Client: The target is a Fur family transcriptional regulator from Butyrivibrio: MIMSARNYKTVSHSKIIEYLEANRDRMVKVQDIDNYLKDTGIEVNNSTIYRYLNKLSNDGVIMKYVANKGEMSSFQYVGDSGHNCREHLHLRCVRCEKIIHLECGFMKEIENHVMNHHGFSLICESSVLYGICRECRENEKNM

The starting minibinder is: SMSVFEYLGLSPDEFVLFIRFQRTLLEQGIRPDAADIEAFYRYLDGEITEDEFDEYLRRRIRRAQ

Predicted structure:
């Protein structure tokens, strides 16, 4: 099954985004993406994957976490083309410390509601909230 | 995918309160913990009053100082 060089590149890029979005609740490494691509019949070298991940990071689509010496960088999906943590919230679980990515649908409506009814501007500078994830809440209710 | 409101079990008005209480703690250099989150939900469920929750937050801030 042979694809043109341009079509092959476009398909691999789409699959990388797809994997990152599907795993937005955790950090991923290049090896995880390489394994996913191979499972879908796409083989690209790690340098090609890394180059695209760096582009996505520069565009603000993913977050790049600085690695310790001798470790590879990790990446995490954070949203649209670099503009907008405002449509997505990061919930950090105070029990298990997992980060959950939630869609804040109607974010503009919430901003308007807050200003109109509570008299202050909602600004999502850090985009991190603290809470208890669904799994931890269900464990606490099991008596 | 589930919305933030459905995931947290909060209405939009309750979500505003959820954000406000956390900002109050964060502005004082306090990272919310499980007891803080649980106290907030007890307030929403009517197990403690608004005044009791306000006093909880005041004590929480004093302990951190």
């Amino acid at each position: 099954m042979i694809m043109s060089a341009r079509n092959y590149k476009t398909v691999s890029h789409s699959k990388i985004i797809e994997y990152l979005e599907a795993n937005r609740d955790r950090m991923v490494k290049v090896q995880d993406i390489d394994n996913y691509l191979k499972d879908t019949g796409i083989e690209v070298n790690n340098s090609t994957i890394y180059r695209y991940l760096n582009k996505l990071s520069n565009d603000g689509v993913i977050m790049k976490y600085v690695a310790n010496k001798g470790e590879m960088s990790s990446f995490q999906y954070v949203g649209d083309s670099g503009h907008n943590c405002r449509e997505h919230l990061h919930l950090r679980c105070v029990r298990c410390e997992k980060i959950i990515h939630l869609e804040c649908g109607f974010m503009k409506e919430i901003e308007n509601h807050v200003m109109n009814h509570h008299g202050f501007s909602l600004i999502c500078e850090s985009s991190v909230l603290y809470g208890i994830c669904r799994e931890c809440r269900e464990n606490e209710k099991n008596m | 995918s589930m919305s933030v409101f459905e995931y947290l079990g909060l209405s939009p008005d309750e979500f505003v309160l959820f954000i406000r209480f956390q900002r109050t703690l964060l502005e004082q250099g306090i990272r919310p913990d499980a007891a803080d989150i649980e106290a907030f939900y007890r307030y929403l469920d009517g197990e403690i009053t608004e005044d009791e929750f306000d006093e909880y937050l005041r004590r929480r801030i004093r302990r951190a100082q």

Consultant: All structures here are computer models, and the binding outcomes are predictions drawn from them, not measurements.

Client: The first step swaps F5W and I19Q in the binder. F5 rests on target I110, and I19 on target L122 and L129. My colleague expects weaker binding. Do you agree?

Consultant: Yes, predicted binding is far weaker, with no reliable pose. Polar glutamine may suit those leucines poorly, or tryptophan may crowd its site. The starting design remains the incumbent, our best so far.

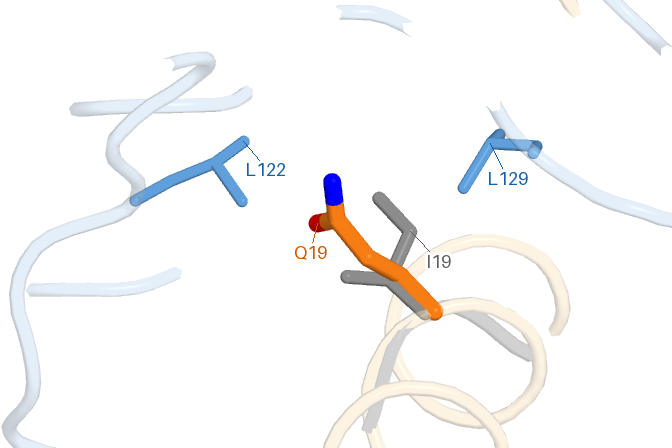
I19Q overlaid on the earlier pose near L122 and L129, with the old side chain gray, the new one orange and target residues blue. Throughout, dashed lines are the polar contacts of just the one model drawn; the discussion ignores those that don't recur across predictions.

Client: Next come Q22W and E38K. Q22 touches target Y130 and hydrogen-bonds to its backbone, while E38 forms a salt bridge with target R95. Does this outperform the incumbent?

Consultant: No, it is predicted to fall far short, again without a trustworthy pose. Tryptophan probably cannot keep that hydrogen bond, and lysine may repel R95.

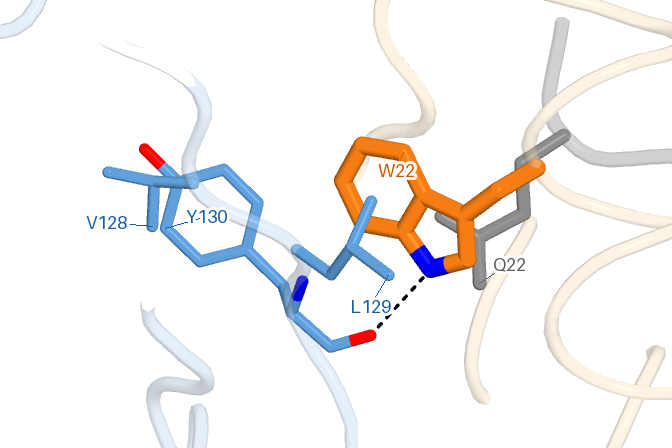
Q22W beside target V128, L129 and Y130.

Client: Do M2N, F5H, A34F and E38L lose or gain affinity? M2 touches target R134, F5 target I110, and both A34 and E38 target R95.

Consultant: Neither, by prediction, so the incumbent stays. F34 covers target V94, R95 and I132, but N2 and L38 find no lasting partner and H5 only grazes target R137. Gains and losses may cancel.

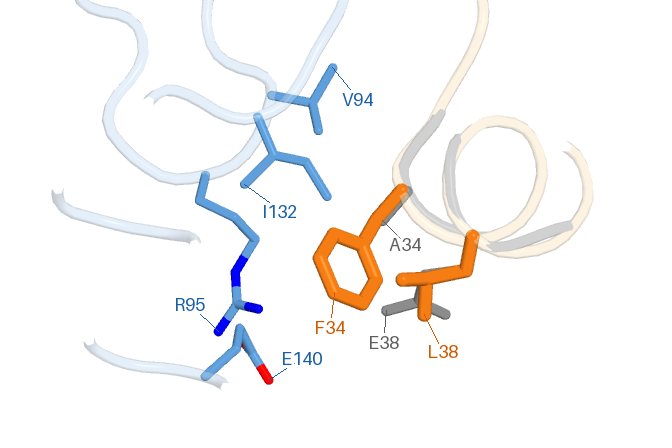
A34F and E38L near target V94, R95, I132 and E140, with the old binder overlaid.

Client: R23N replaces an arginine that just brushes target S121, L122 and I123. Is it weaker, as my colleague suspects?

Consultant: No, modelled binding is comparable, and the swap is not kept. N23 hydrogen-bonds to the target's I123 backbone, apparently to little benefit.

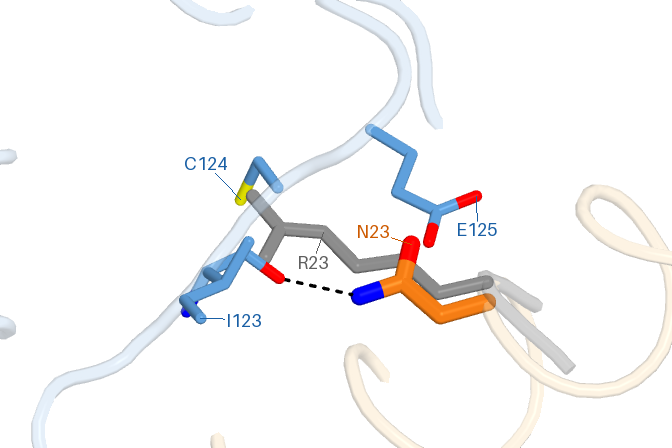
R23N near target I123, C124 and E125, with the old binder overlaid.

Client: E38Y removes the glutamate that pairs with target R95 but sits near target E140. Does it beat the incumbent?

Consultant: Yes, it does in the prediction, and takes over. Y38 lies against target I132 and E140 and hydrogen-bonds to the latter. Packing and relief from like-charge repulsion seem to outweigh the salt bridge.

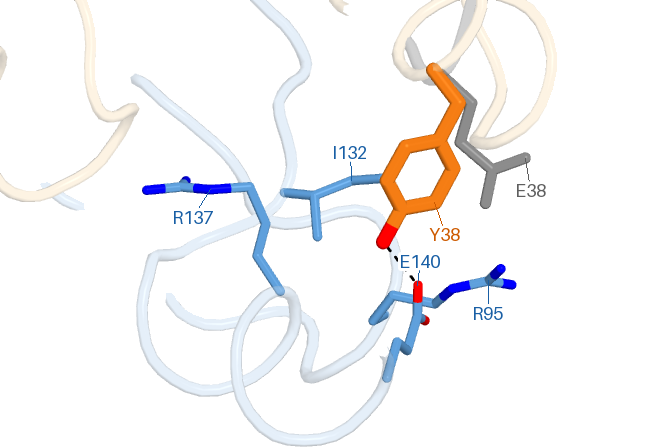
E38Y among target R95, I132, R137 and E140, with the old binder overlaid.

Client: Now Q22N and R23E. Q22 contacts target L129 and Y130, and R23 hardly reaches target I123. Is affinity lost or gained?

Consultant: The models predict a gain, and both swaps carry forward. Shorter N22 keeps the hydrogen bond to the target's Y130 backbone. E23 meets target C124 and hydrogen-bonds to the side chain and backbone of S126, plausibly anchoring that loop, though neither swap is tested alone.

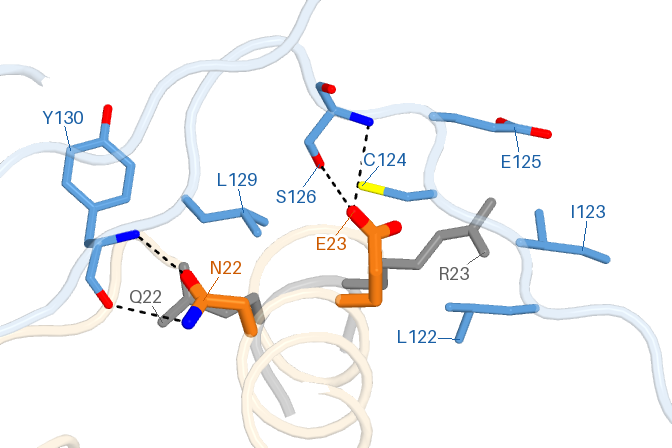
Q22N and R23E near target C124, S126, L129 and Y130.

Client: My colleague thinks L26Y with Y41R binds more poorly. L26 leans on target Y130, and Y41 touches and hydrogen-bonds to target R137. Is that so?

Consultant: No, predicted binding is similar, so neither is retained. Y26 shifts to target E125 and S126, while R41 faces the like charge of R137. The contacts don't explain why that costs so little.

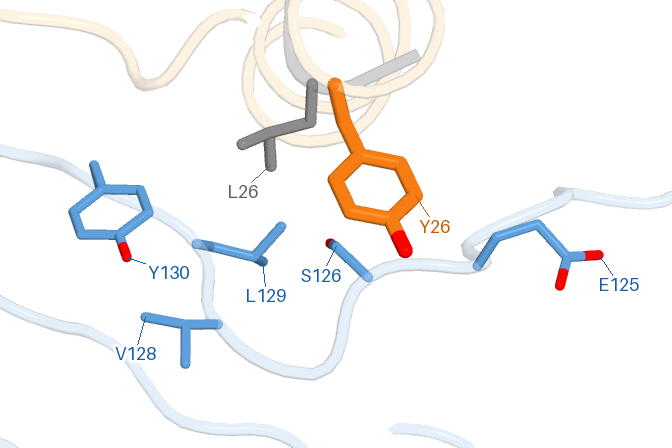
L26Y near target E125, S126 and Y130.

Client: Does L8Q with E23K outperform the incumbent? L8 sits against target L91, and E23 holds target C124 and S126.

Consultant: No, it is expected to underperform. Q8 keeps a backbone hydrogen bond to target R137 but leaves L91, and K23 has no stable contact. Either the nonpolar packing or the loop anchor could be the costly loss.

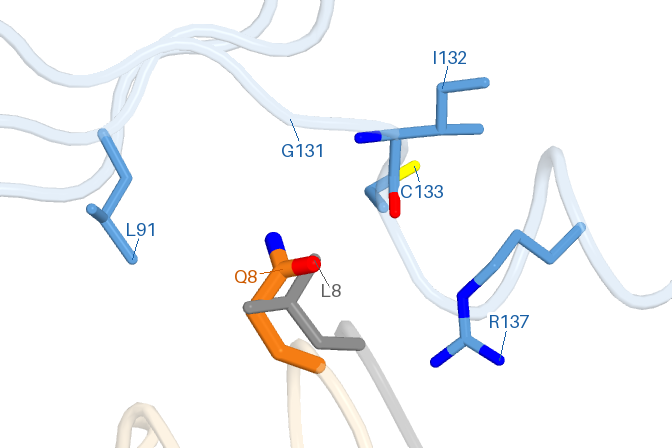
L8Q near target L91, C133 and R137.

Client: Y7 lies on target L91, I100 and C133 and hydrogen-bonds to the K98 backbone, while V16 touches target V114. Which way do Y7W and V16Y move affinity?

Consultant: Upward in the prediction, making this the incumbent. W7 gives up the K98 bond but adds target C93, and Y16 extends to target H118 and F120. Larger rings probably fill these patches better, though the credit can't be divided.

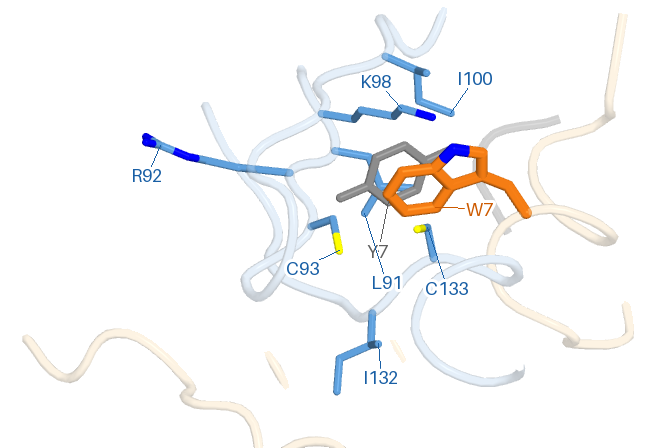
Y7W amid target L91, C93, K98, I100 and C133.

Client: Next are F5K, E6D, D13E and R20E. On the target, F5 touches F106 and I110, E6 grazes R134 and R137, D13 hydrogen-bonds to H113, and R20 contacts M3 and S4. Is my colleague's forecast of weaker binding borne out?

Consultant: No, computed binding is stronger, and all four are kept. E13 hydrogen-bonds to target H113 and H118, E20 to target T10, and the D6 backbone to target R134. K5 scarcely touches anything, but binder F15 gains target L91 and L102. The added polar links may help.

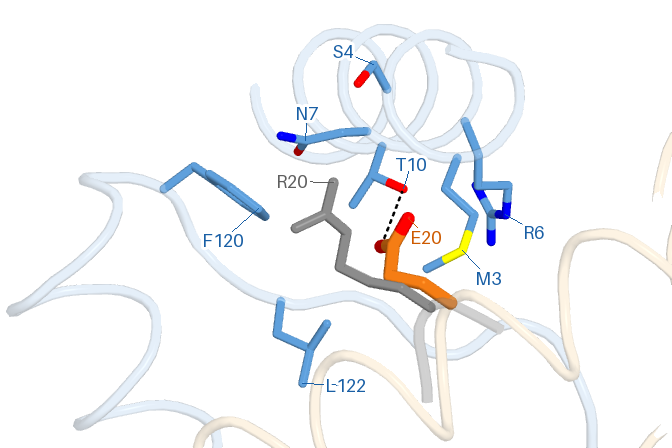
R20E near target M3, S4, R6 and T10.

Client: E13D alone shortens the residue bridging target H113 and H118. Does it do better than the incumbent?

Consultant: No, it is predicted to do worse. D13 still bonds to both histidines, but binder Y16 loses H118. Perhaps glutamate's extra length lets its neighbours sit more comfortably.

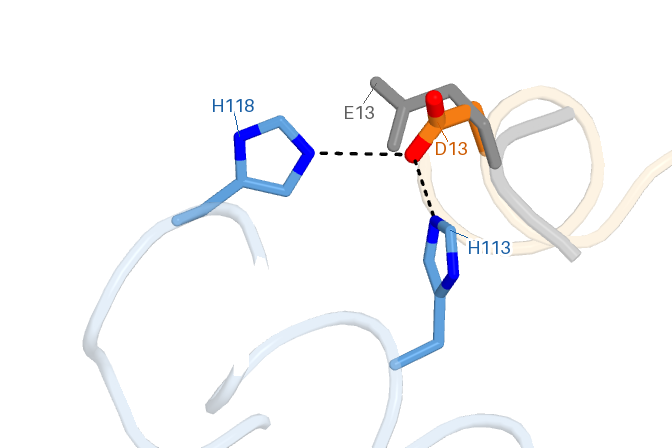
E13D beside target H113 and H118.

Client: What about D6N with E23K, loss or gain? The D6 backbone bonds to target R134. E23 now pairs with target R6 and hydrogen-bonds to target E125 and S126.

Consultant: A predicted loss. N6 keeps its bond, but K23 holds only the target's I123 backbone, and binder E27 loses its salt bridges to target R6 and K9. A positive charge probably suits that basic helix badly.

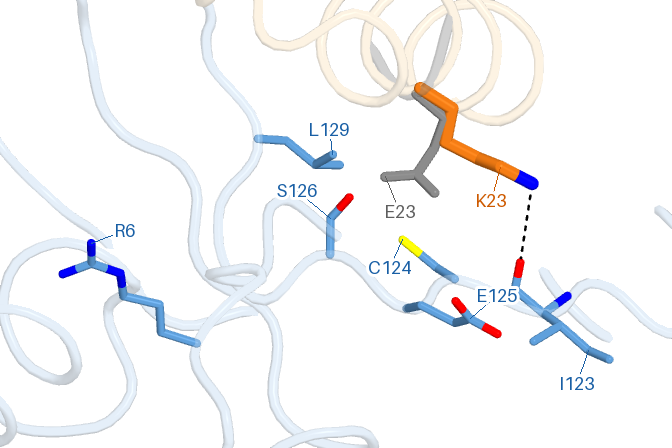
E23K near target R6, I123, E125 and S126.

Client: E13R and E20D change the partners of target H113 and H118, and of target T10. Does binding weaken, as my colleague believes?

Consultant: Yes, sharply, according to the models. R13 touches H113 without hydrogen-bonding to either histidine, and D20 has no lasting contact. Arginine is a poor acceptor, and aspartate may be too short to reach T10.

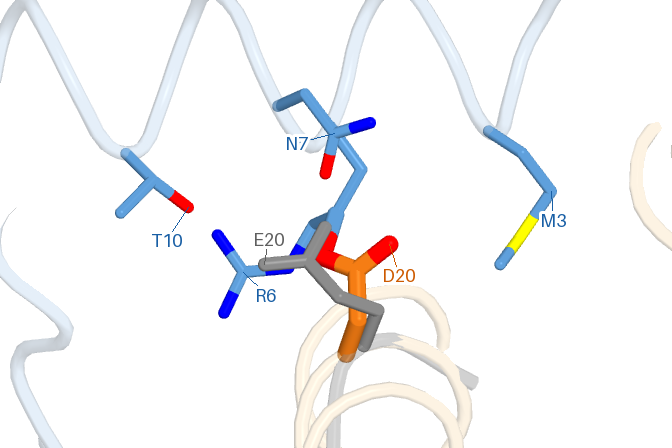
E20D near target M3, R6, N7 and T10.

Client: V4 nestles against target I100, L102 and F106. Does V4S outperform the incumbent?

Consultant: No, they are predicted to perform alike, and V4 stays. S4 touches only L102, which suggests the other packing here is dispensable.

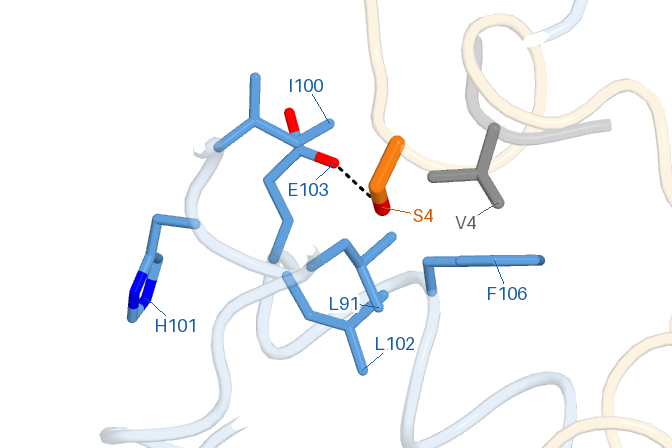
V4S near target I100, L102 and F106.

Client: Do F18Y and E23Q cost affinity or add it? F18 lies on target L91, L129, Y130 and G131, and E23 links target R6 with the E125 and S126 loop.

Consultant: They bring a large predicted loss. Y18 hydrogen-bonds to the target's Y130 and G131 backbone but leaves L91. Q23 still bonds to the loop, yet the salt bridges of binder residues 23 and 27 vanish. The missing charge, a hydroxyl in a nonpolar site, or both may be responsible.

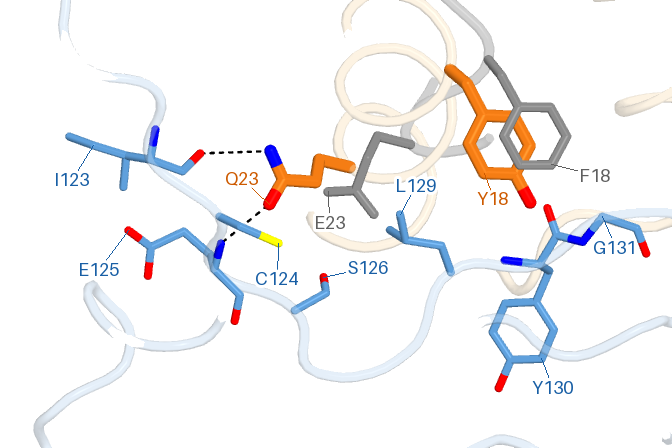
F18Y and E23Q near target I123, E125, Y130 and G131.

Client: My colleague expects less from W7L, I37K, Y38V and F53Y. On the target, W7 touches C93, I100 and C133; I37 touches V94 and Y130 through I132; Y38 touches I132, R137 and E140; and F53 touches M3. Your view?

Consultant: Predicted binding is indeed much poorer, and no dependable pose emerges. Shrinking two aromatics while charging a nonpolar contact probably removes too much packing, but no single swap can be blamed.

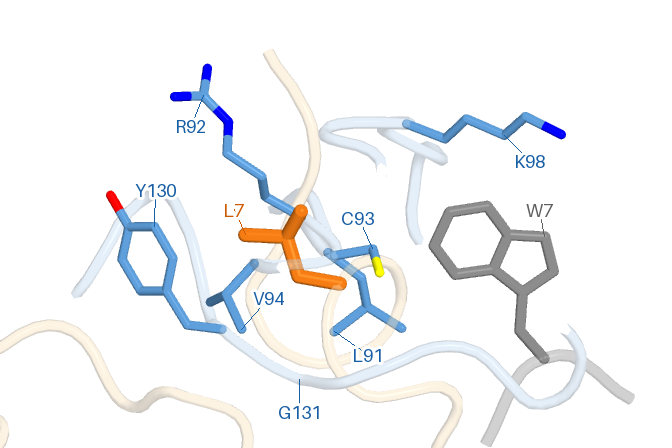
W7L overlaid on the earlier pose near target L91, C93 and K98.

Client: Does E13D with A34Y surpass the incumbent? E13 bridges target H113 and H118, and A34 only skims target V94, R95 and I132.

Consultant: No, it falls behind in the prediction. D13 keeps the histidines, and Y34 reaches target R95, I132 and E140, apparently displacing binder Y38 from I132 and its E140 hydrogen bond. E13D alone already does worse, so the tyrosine's own effect is unclear.

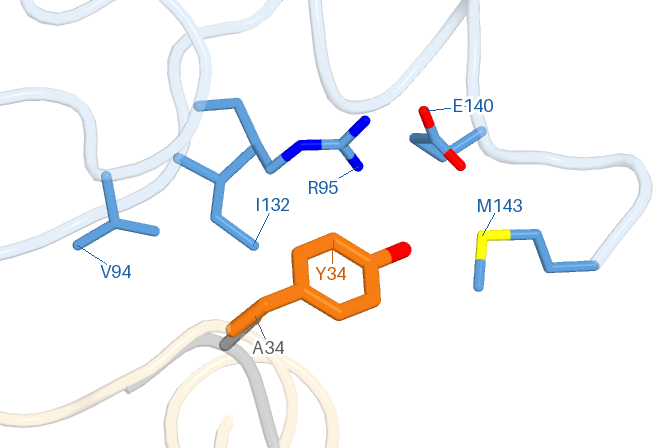
A34Y near target V94, R95, I132 and E140.

Client: Which design is best overall?

Consultant: The incumbent carrying F5K, E6D, Y7W, D13E, V16Y, R20E, Q22N, R23E and E38Y. It has a confidently modelled interface and far better predicted binding than the start: SMSVKDWLGLSPEEFYLFIEFNETLLEQGIRPDAADIYAFYRYLDGEITEDEFDEYLRRRIRRAQ

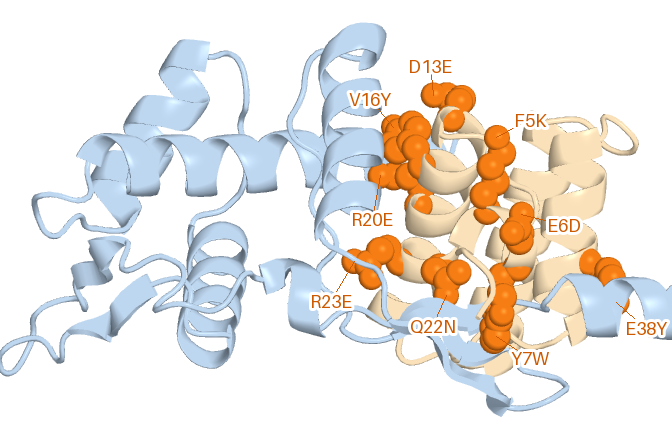
The final complex, with the target pale blue, the binder pale orange and the changed side chains as orange spheres.

Client: So what does this target want from a binder?

Consultant: The predictions favor nonpolar side chains at binder positions 8, 15, 18, 19 and 37, covering the target surface around L91, L102, L122 and L129 through I132. They favor large aromatics at binder 7, 16 and 38, facing target C93 and I100, H118 and F120, and I132 and E140 respectively.

Around that core, they favor binder glutamates at 13 for the histidines, at 20 for target T10, and at 23 and 27 for the target's basic first helix, with asparagine at 22 for the Y130 backbone. Binder positions 4 and 5 look more forgiving.

They argue against shortening binder E13, removing the negative charge at 23, or putting polar groups into the nonpolar core. Only the preferences for E13 and Y38 rest on single swaps, so the others are less certain.